# Nanobody mutations against a bacterial nucleotidyl transferase domain protein

A phenylalanine on a β-strand, near a proline-rich loop, distinguishes this site on the target, a bacterial polymerase nucleotidyl transferase domain-containing protein. All structures and binding effects here are computed, not measured.

Target sequence: MPVRSLNSSVMGWPNRDQVEAALRRWVGQITQPPTSLQAVGYFGSYARNEAGVGSDLDLVIIVDHSDAPPYMRSHRWNLHHLPVPTEAIVYTQAEWQHLQQSQSRFAQTLATETIWVFPEGVDE

Starting nanobody: EVQLVESGGGVVQPGRSLRLSCAASGFTLRDWVMHWVRQAPGKGLEWIGNIWNSGETEYNPSLKSLVTISRDDSTNTLYLQMNSLRAEDTAIYYCARQSVVTLKLKYWGKGTLVTVSS

Folding the sequences together gives this model.
């Protein structure tokens, strides 16, 4: 029995293409009914193509409005369907606008780094 | 290629109603916040209203009782219903798509002219 024979589930952490494909499927599931969802993208190590073993997926999500405090907003979706540990920052459109006007380091990082997967053609 | 084509304009008598259409291609209309804007001869742009991804609408308060924005997702078409038309409603009417990232209106149709005259 070869010692180096591993099943495919043990051979590596999901790469960016695998994670993005899963993210696009997940987005398709959550946009089927009428939804307040305006945009979904990812940033961080996956967006920089620097992800390794143990990397999280960092999502940014824009909605039209929310009654929930920011730290609770992602609870409306089941992020556990994604193939890696996933955290989401959910902004209302008003908060997103304010963030982009602030010109903070974080806002600049999101503006330059985020790869948007919804809506299709968002960069147009 | 993103395109927006307005239609349904023309000459109409005061007090009548008119429905404008905005046919969208190159993108899925319901995934975007869409707006109607008009420009009367010699004047600046006037925002009419929008429709959110959710289907909820917001209107310019001065026009709220006179207009209704809707869309048909199966035909990828945005509509503007205008009622009780007045001479001051004479304008070129545009539909526009809101940018997700900048929130500005980047893609516009060429417009359709509505003339309200007796």
């Amino acid at each position: 029995m070869p010692v180096r024979s591993l099943n495919s589930s043990v051979m590596g952490w999901p790469n960016r293409d695998q994670v993005e494909a899963a993210l696009r499927r997940w987005v398709g599931q959550i946009t089927q009914p009428p939804t307040s969802l305006q945009a979904v993208g990812y940033f961080g190590s996956y967006a920089r193509n620097e992800a390794g073993v143990g990397s999280d997926l960092d999502l940014v999500i824009i909605v039209d409005h929310s009654d929930a405090p920011p730290y609770m907003r992602s609870h409306r979706w089941n992020l556990h369907h994604l193939p890696v540990p996933t955290e989401a920052i959910v902004y209302t459109q008003a908060e997103w606008q304010h963030l982009q006007q602030s010109q903070s380091r974080f806002a600049q990082t999101l503006a330059t780094e985020t790869i948007w997967v919804f809506p299709e053609g968002v960069d147009e | 290629e993103v395109q927006l084509v307005e239609s349904g304009g023309g000459v109409v008598q005061p007090g009548r109603s008119l429905r404008l259409s905005c046919a969208a291609s190159g993108f899925t209309l319901r995934d975007w916040v869409m707006h109607w804007v008009r420009q009367a001869p010699g004047k600046g742009l006037e925002w009419i209203g929008n429709i959110w991804n959710s289907g909820e609408t917001e209107y310019n308060p001065s026009l709220k009782s006179l207009v209704t924005i809707s869309r048909d997702d199966s035909t990828n078409t945005l509509y503007l219903q205008m009622n009780s038309l007045r001479a001051e409603d004479t304008a070129i009417y545009y539909c526009a798509r809101q940018s997700v990232v900048t929130l500005k209106l980047k893609y516009w149709g060429k417009g359709t002219l509505v003339t309200v005259s007796s």

Numbering is sequential along each chain, not by an antibody scheme. Initially, binder CDR1 lies against target F118 and P119, CDR2 meets T35, L37, Q38 and D64, and CDR3 reaches the helix bearing Q93, W96 and Q97. Each variant derives from the working design, the best binder predicted so far.

## 1. S to R at position 54

With S to R at position 54, predicted binding weakens. Binder S54 in CDR2 shares a backbone hydrogen bond with target T35, whereas the variant cannot be placed reliably. Arginine may be too bulky for this close approach.

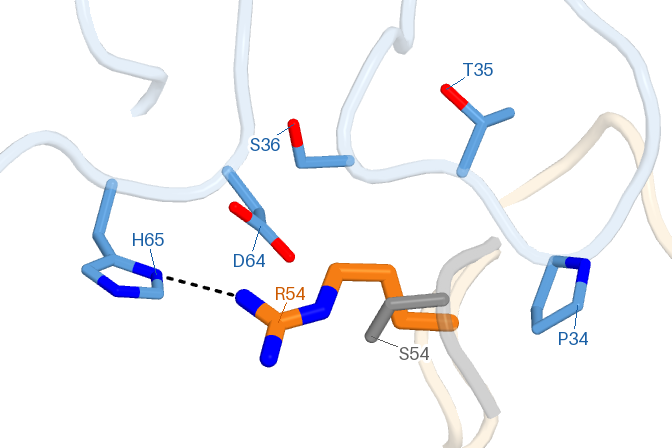
S (gray) to R (orange) at position 54, with target T35 and D64 in blue. The close-ups each come from a single predicted structure, whose polar contacts are dashed; the description keeps to bonds found in a majority of the models.

## 2. D to F at position 31

In the presence of D to F at position 31, modelled binding appears enhanced, and the mutation is kept. Both residues rest against target F118, but phenylalanine plausibly suits its nonpolar ring better than a carboxylate does. Binder R30 also gains packing against target P33 and a hydrogen bond to the T31 backbone.

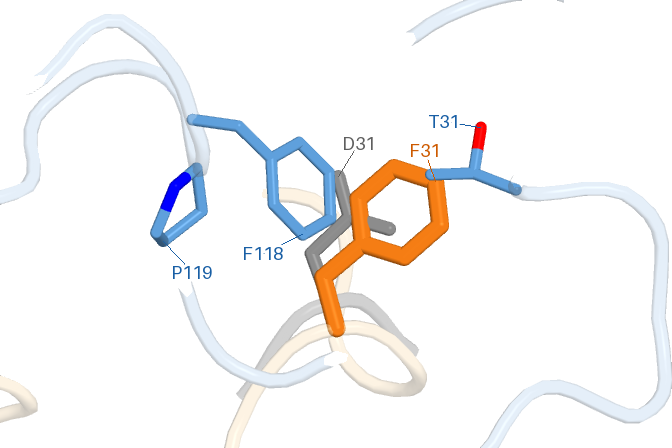
D to F at position 31, with target T31, F118 and P119.

## 3. K to E at position 106

The variant with K to E at position 106 is predicted to be a far worse binder than the working design. Binder K106 only grazes target D123 and E124, and the variant has no dependable pose. Repulsion from these acidic residues is possible but unproven.

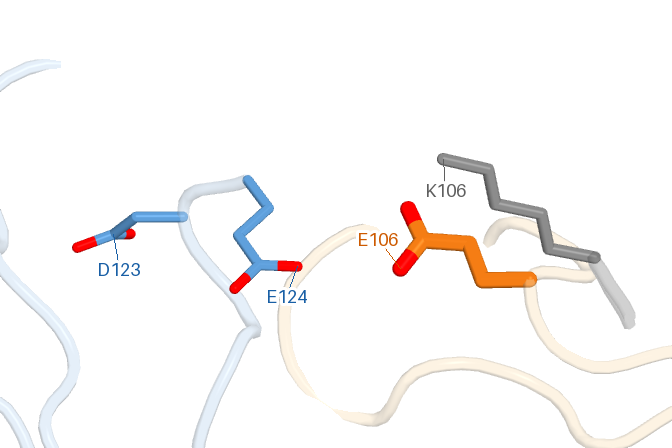
K to E at position 106, with target D123 and E124.

## 4. F to Y at position 31

Versus the working design, F to Y at position 31 is computed to bind far worse. Packing against target F118 gives way to an uncertain placement. The added hydroxyl may be costly to bury here.

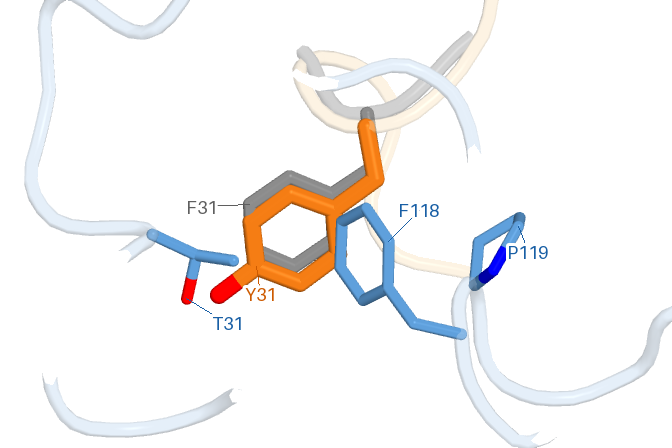
F to Y at position 31, with target T31, F118 and P119.

## 5. N to Y at position 53

The binder is altered by N to Y at position 53. Its predicted grip loosens greatly. Binder N53 hydrogen-bonds to the target L37 backbone, lies against Q38 and bonds to D64 through its own backbone. No convincing pose emerges with tyrosine, whose ring probably does not fit.

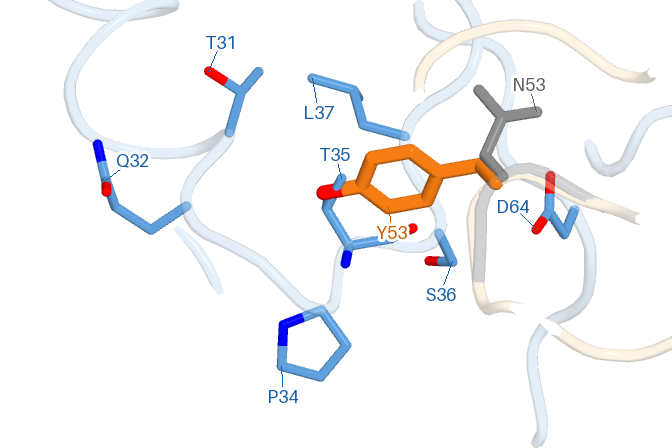
N to Y at position 53, overlaid on the earlier pose, with target T35, L37 and D64.

## 6. S to N at position 99

The variant assessed here carries S to N at position 99, and its predicted binding is stronger than the working design's. Binder S99 has no stable contact, whereas the longer asparagine hydrogen-bonds to the target V122 backbone, a likely source of the gain. Binder V100 gains contact with target Q38, while binder S54 loses its bond to target T35. The mutation is retained.

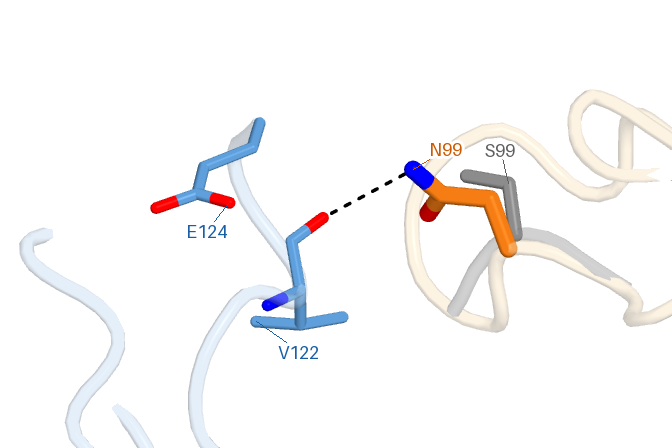
S to N at position 99, with target V122 and E124.

## 7. W to S at position 52 and R to H at position 97

With W to S at position 52 and R to H at position 97, computed binding weakens sharply. Binder W52 spans target D64, H65 and Q93; serine reaches only D64, although it adds a hydrogen bond there. Position 97 loses a marginal contact with target G121, as binder W32 loses its packing there. Reduced aromatic coverage is a plausible cause, but neither mutation is isolated.

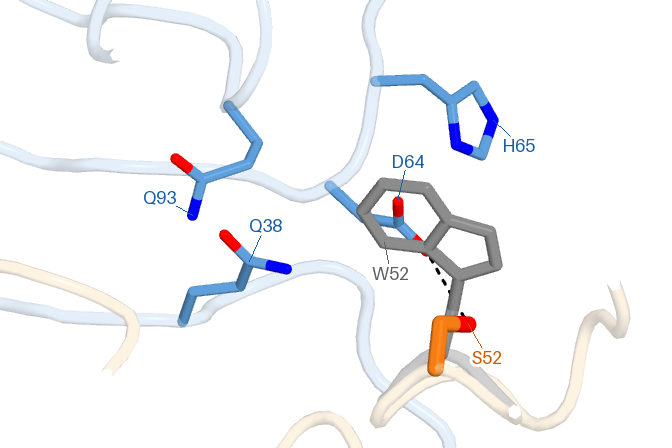
W to S at position 52, with target Q38, D64, H65 and Q93.

## 8. L to K at position 103

In the presence of L to K at position 103, modelled binding appears greatly diminished. Binder L103 sits against target Q93 and Q97, while the variant's position is unresolved. A long, charged side chain may be hard to accommodate against this helix.

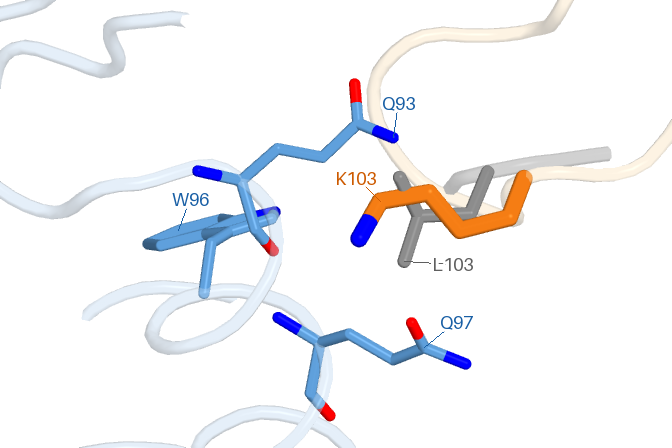
L to K at position 103, overlaid on the earlier pose, with target Q93, W96 and Q97.

## 9. F to N at position 31

The variant with F to N at position 31 is a worse predicted binder than the working design. The pose shifts, and the residue leaves target F118 to brush Q38, D64 and Q93. Binder R30 and W32 lose contacts, while W52 and Q98 gain others on the target helix. This suggests that phenylalanine helps hold CDR1 in place.

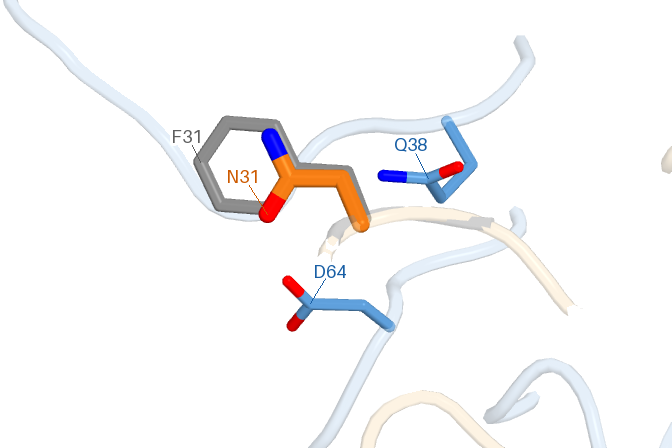
F to N at position 31, with the earlier binder overlaid on the new pose beside target Q38 and D64.

## 10. F to Y at position 31

Versus the working design, which now carries N99, F to Y at position 31 is expected to bind worse. Tyrosine preserves the contact with target F118. Binder W52 gains target Q38, but binder S54 loses a backbone hydrogen bond to target D64. An aromatic ring alone seems insufficient.

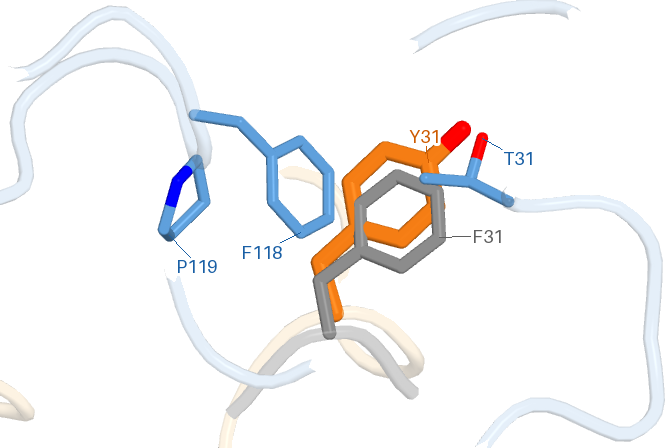
F to Y at position 31, with target T31, F118 and P119.

## 11. V to P at position 33 and L to G at position 103

The binder is altered by V to P at position 33 and L to G at position 103. Its modelled grip tightens, and both are carried forward. Position 33 remains marginal near target Q38, and glycine gives up leucine's packing, merely skimming target Q97.

Binder W52 exchanges target H65 for Q38, binder S54 switches its backbone bond from target D64 to T35, and binder E56 approaches the like-charged target D64. Proline restricts a backbone and glycine frees it, so the loops may settle differently, but neither mutation can be credited alone.

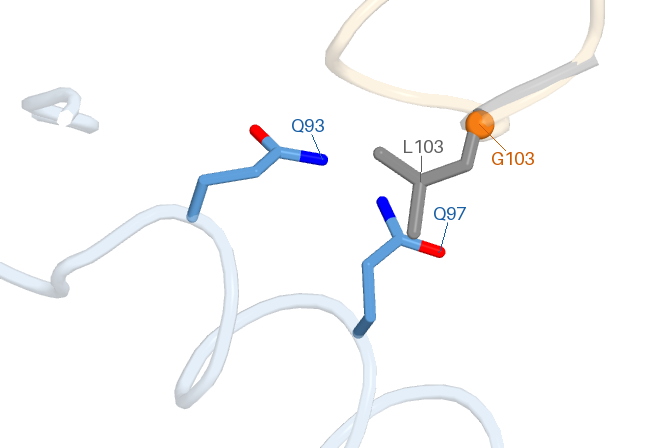
L to G at position 103, with target Q93 and Q97.

## 12. N to S at position 53

The variant assessed here carries N to S at position 53, and its computed binding is weaker than the working design's. Serine keeps the hydrogen bond to the target L37 backbone but loses packing against Q38. Despite new contacts from binder V100 and V101, it seems too small to replace asparagine.

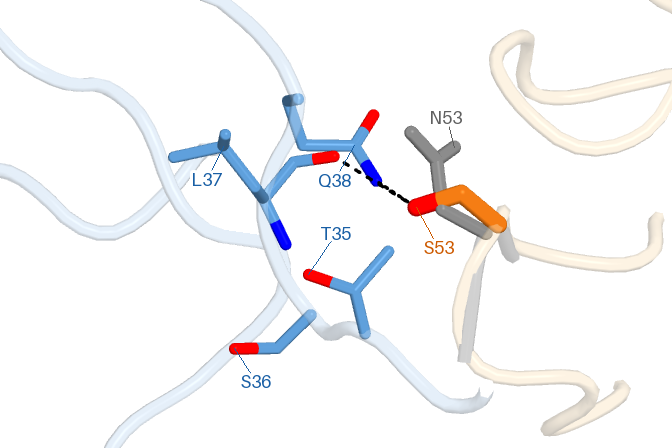
N to S at position 53, with target L37 and Q38.

## 13. F to Y at position 31

With F to Y at position 31 in the updated working design, predicted binding weakens. Phenylalanine now touches target T31 and F118, whereas tyrosine retains only F118. The hydroxyl again appears unwelcome, even though binder E56 is no longer close to target D64.

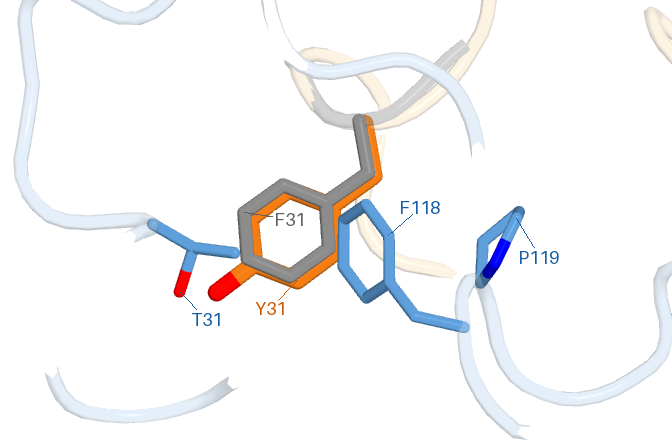
F to Y at position 31, with target T31, F118 and P119.

## 14. T to S at position 102

In the presence of T to S at position 102, modelled binding appears diminished. Both residues only graze target Q97, so the contacts do not explain the cost of removing a methyl group.

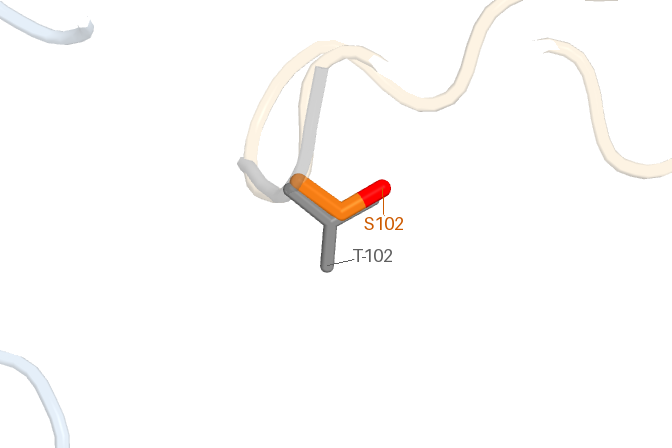
T to S at position 102, with no target residue near enough to draw.

## 15. V to L at position 100

The variant with V to L at position 100 is predicted to be a much poorer binder than the working design. Leucine keeps target Q38 and adds P119 and V122, but loses valine's backbone hydrogen bonds to Q93 and Q97. Binder N99 switches from target V122 to E124, and binder K106 loses its bond there. The larger side chain probably displaces CDR3.

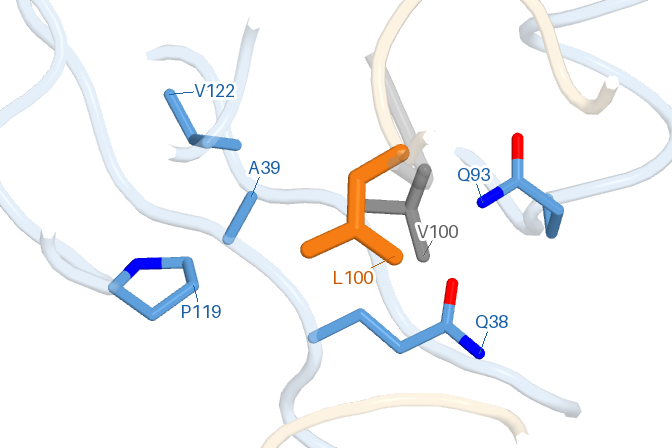
V to L at position 100, with target Q38, Q93, P119 and V122.

## 16. K to D at position 106

Versus the working design, K to D at position 106 is computed to bind better, and it is adopted. Lysine's hydrogen bond to the target E124 backbone disappears, and aspartate makes no lasting contact, leaving the gain unexplained. Glutamate fares badly here in an earlier background, so charge alone cannot account for both results.

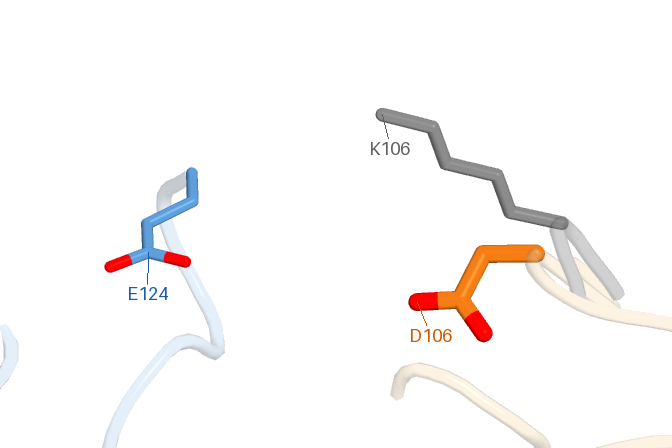
K to D at position 106, with target E124.

## 17. S to Y at position 54

The binder is altered by S to Y at position 54. Its predicted grip loosens greatly. Serine's hydrogen bonds with target T35 and D64 give way to glancing contacts, and binder W52 and N53 lose packing. As with arginine, bulk seems to push CDR2 away.

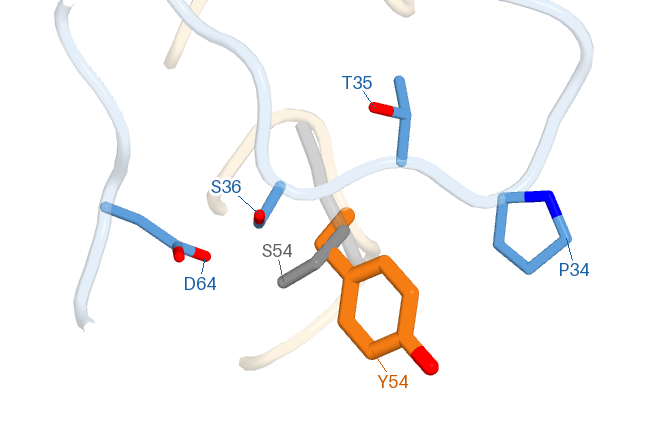
S to Y at position 54, with target T35, S36 and D64.

## 18. F to S at position 31

The variant assessed here carries F to S at position 31, and its expected binding is far weaker than the working design's. Phenylalanine covers target T31 and F118, whereas serine yields no reliable pose, presumably for lack of nonpolar surface.

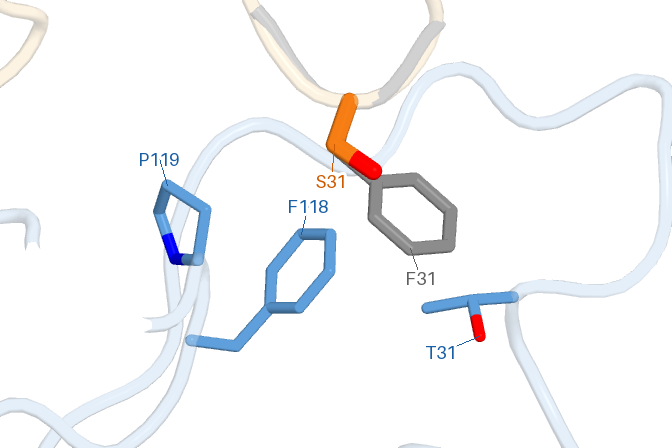
F to S at position 31, overlaid on the earlier pose, with target T31 and F118.

## Final design and target preferences

Variant 16 is the best overall, predicted to bind far better than the start through a confidently modelled interface. Its new residues are F31, P33, N99, G103 and D106.

Final sequence: EVQLVESGGGVVQPGRSLRLSCAASGFTLRFWPMHWVRQAPGKGLEWIGNIWNSGETEYNPSLKSLVTISRDDSTNTLYLQMNSLRAEDTAIYYCARQNVVTGKLDYWGKGTLVTVSS

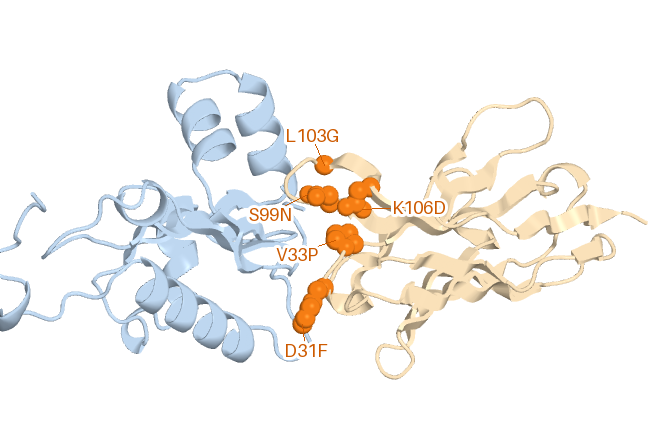
The final complex, with the target pale blue, the binder pale orange and side chains differing from the start as orange spheres.

In CDR1, the predictions favor phenylalanine at position 31 against target T31 and F118, flanked by binder R30 and W32. In CDR2, they favor asparagine at 53 against target L37 and Q38, a small serine at 54 beside target T35 and D64, and probably a broad tryptophan at 52. In CDR3, they favor asparagine at 99 for the target V122 backbone and a compact valine at 100, whose backbone bonds to the target helix, as does that of binder V101. Binder T102 and D106 are preferred without a clear contact explanation, and P33 and G103 are supported only as a pair.

The predictions disfavor polar replacements at 31, including tyrosine, bulkier side chains at 53, 54 and 100, lysine at 103 and glutamate at 106.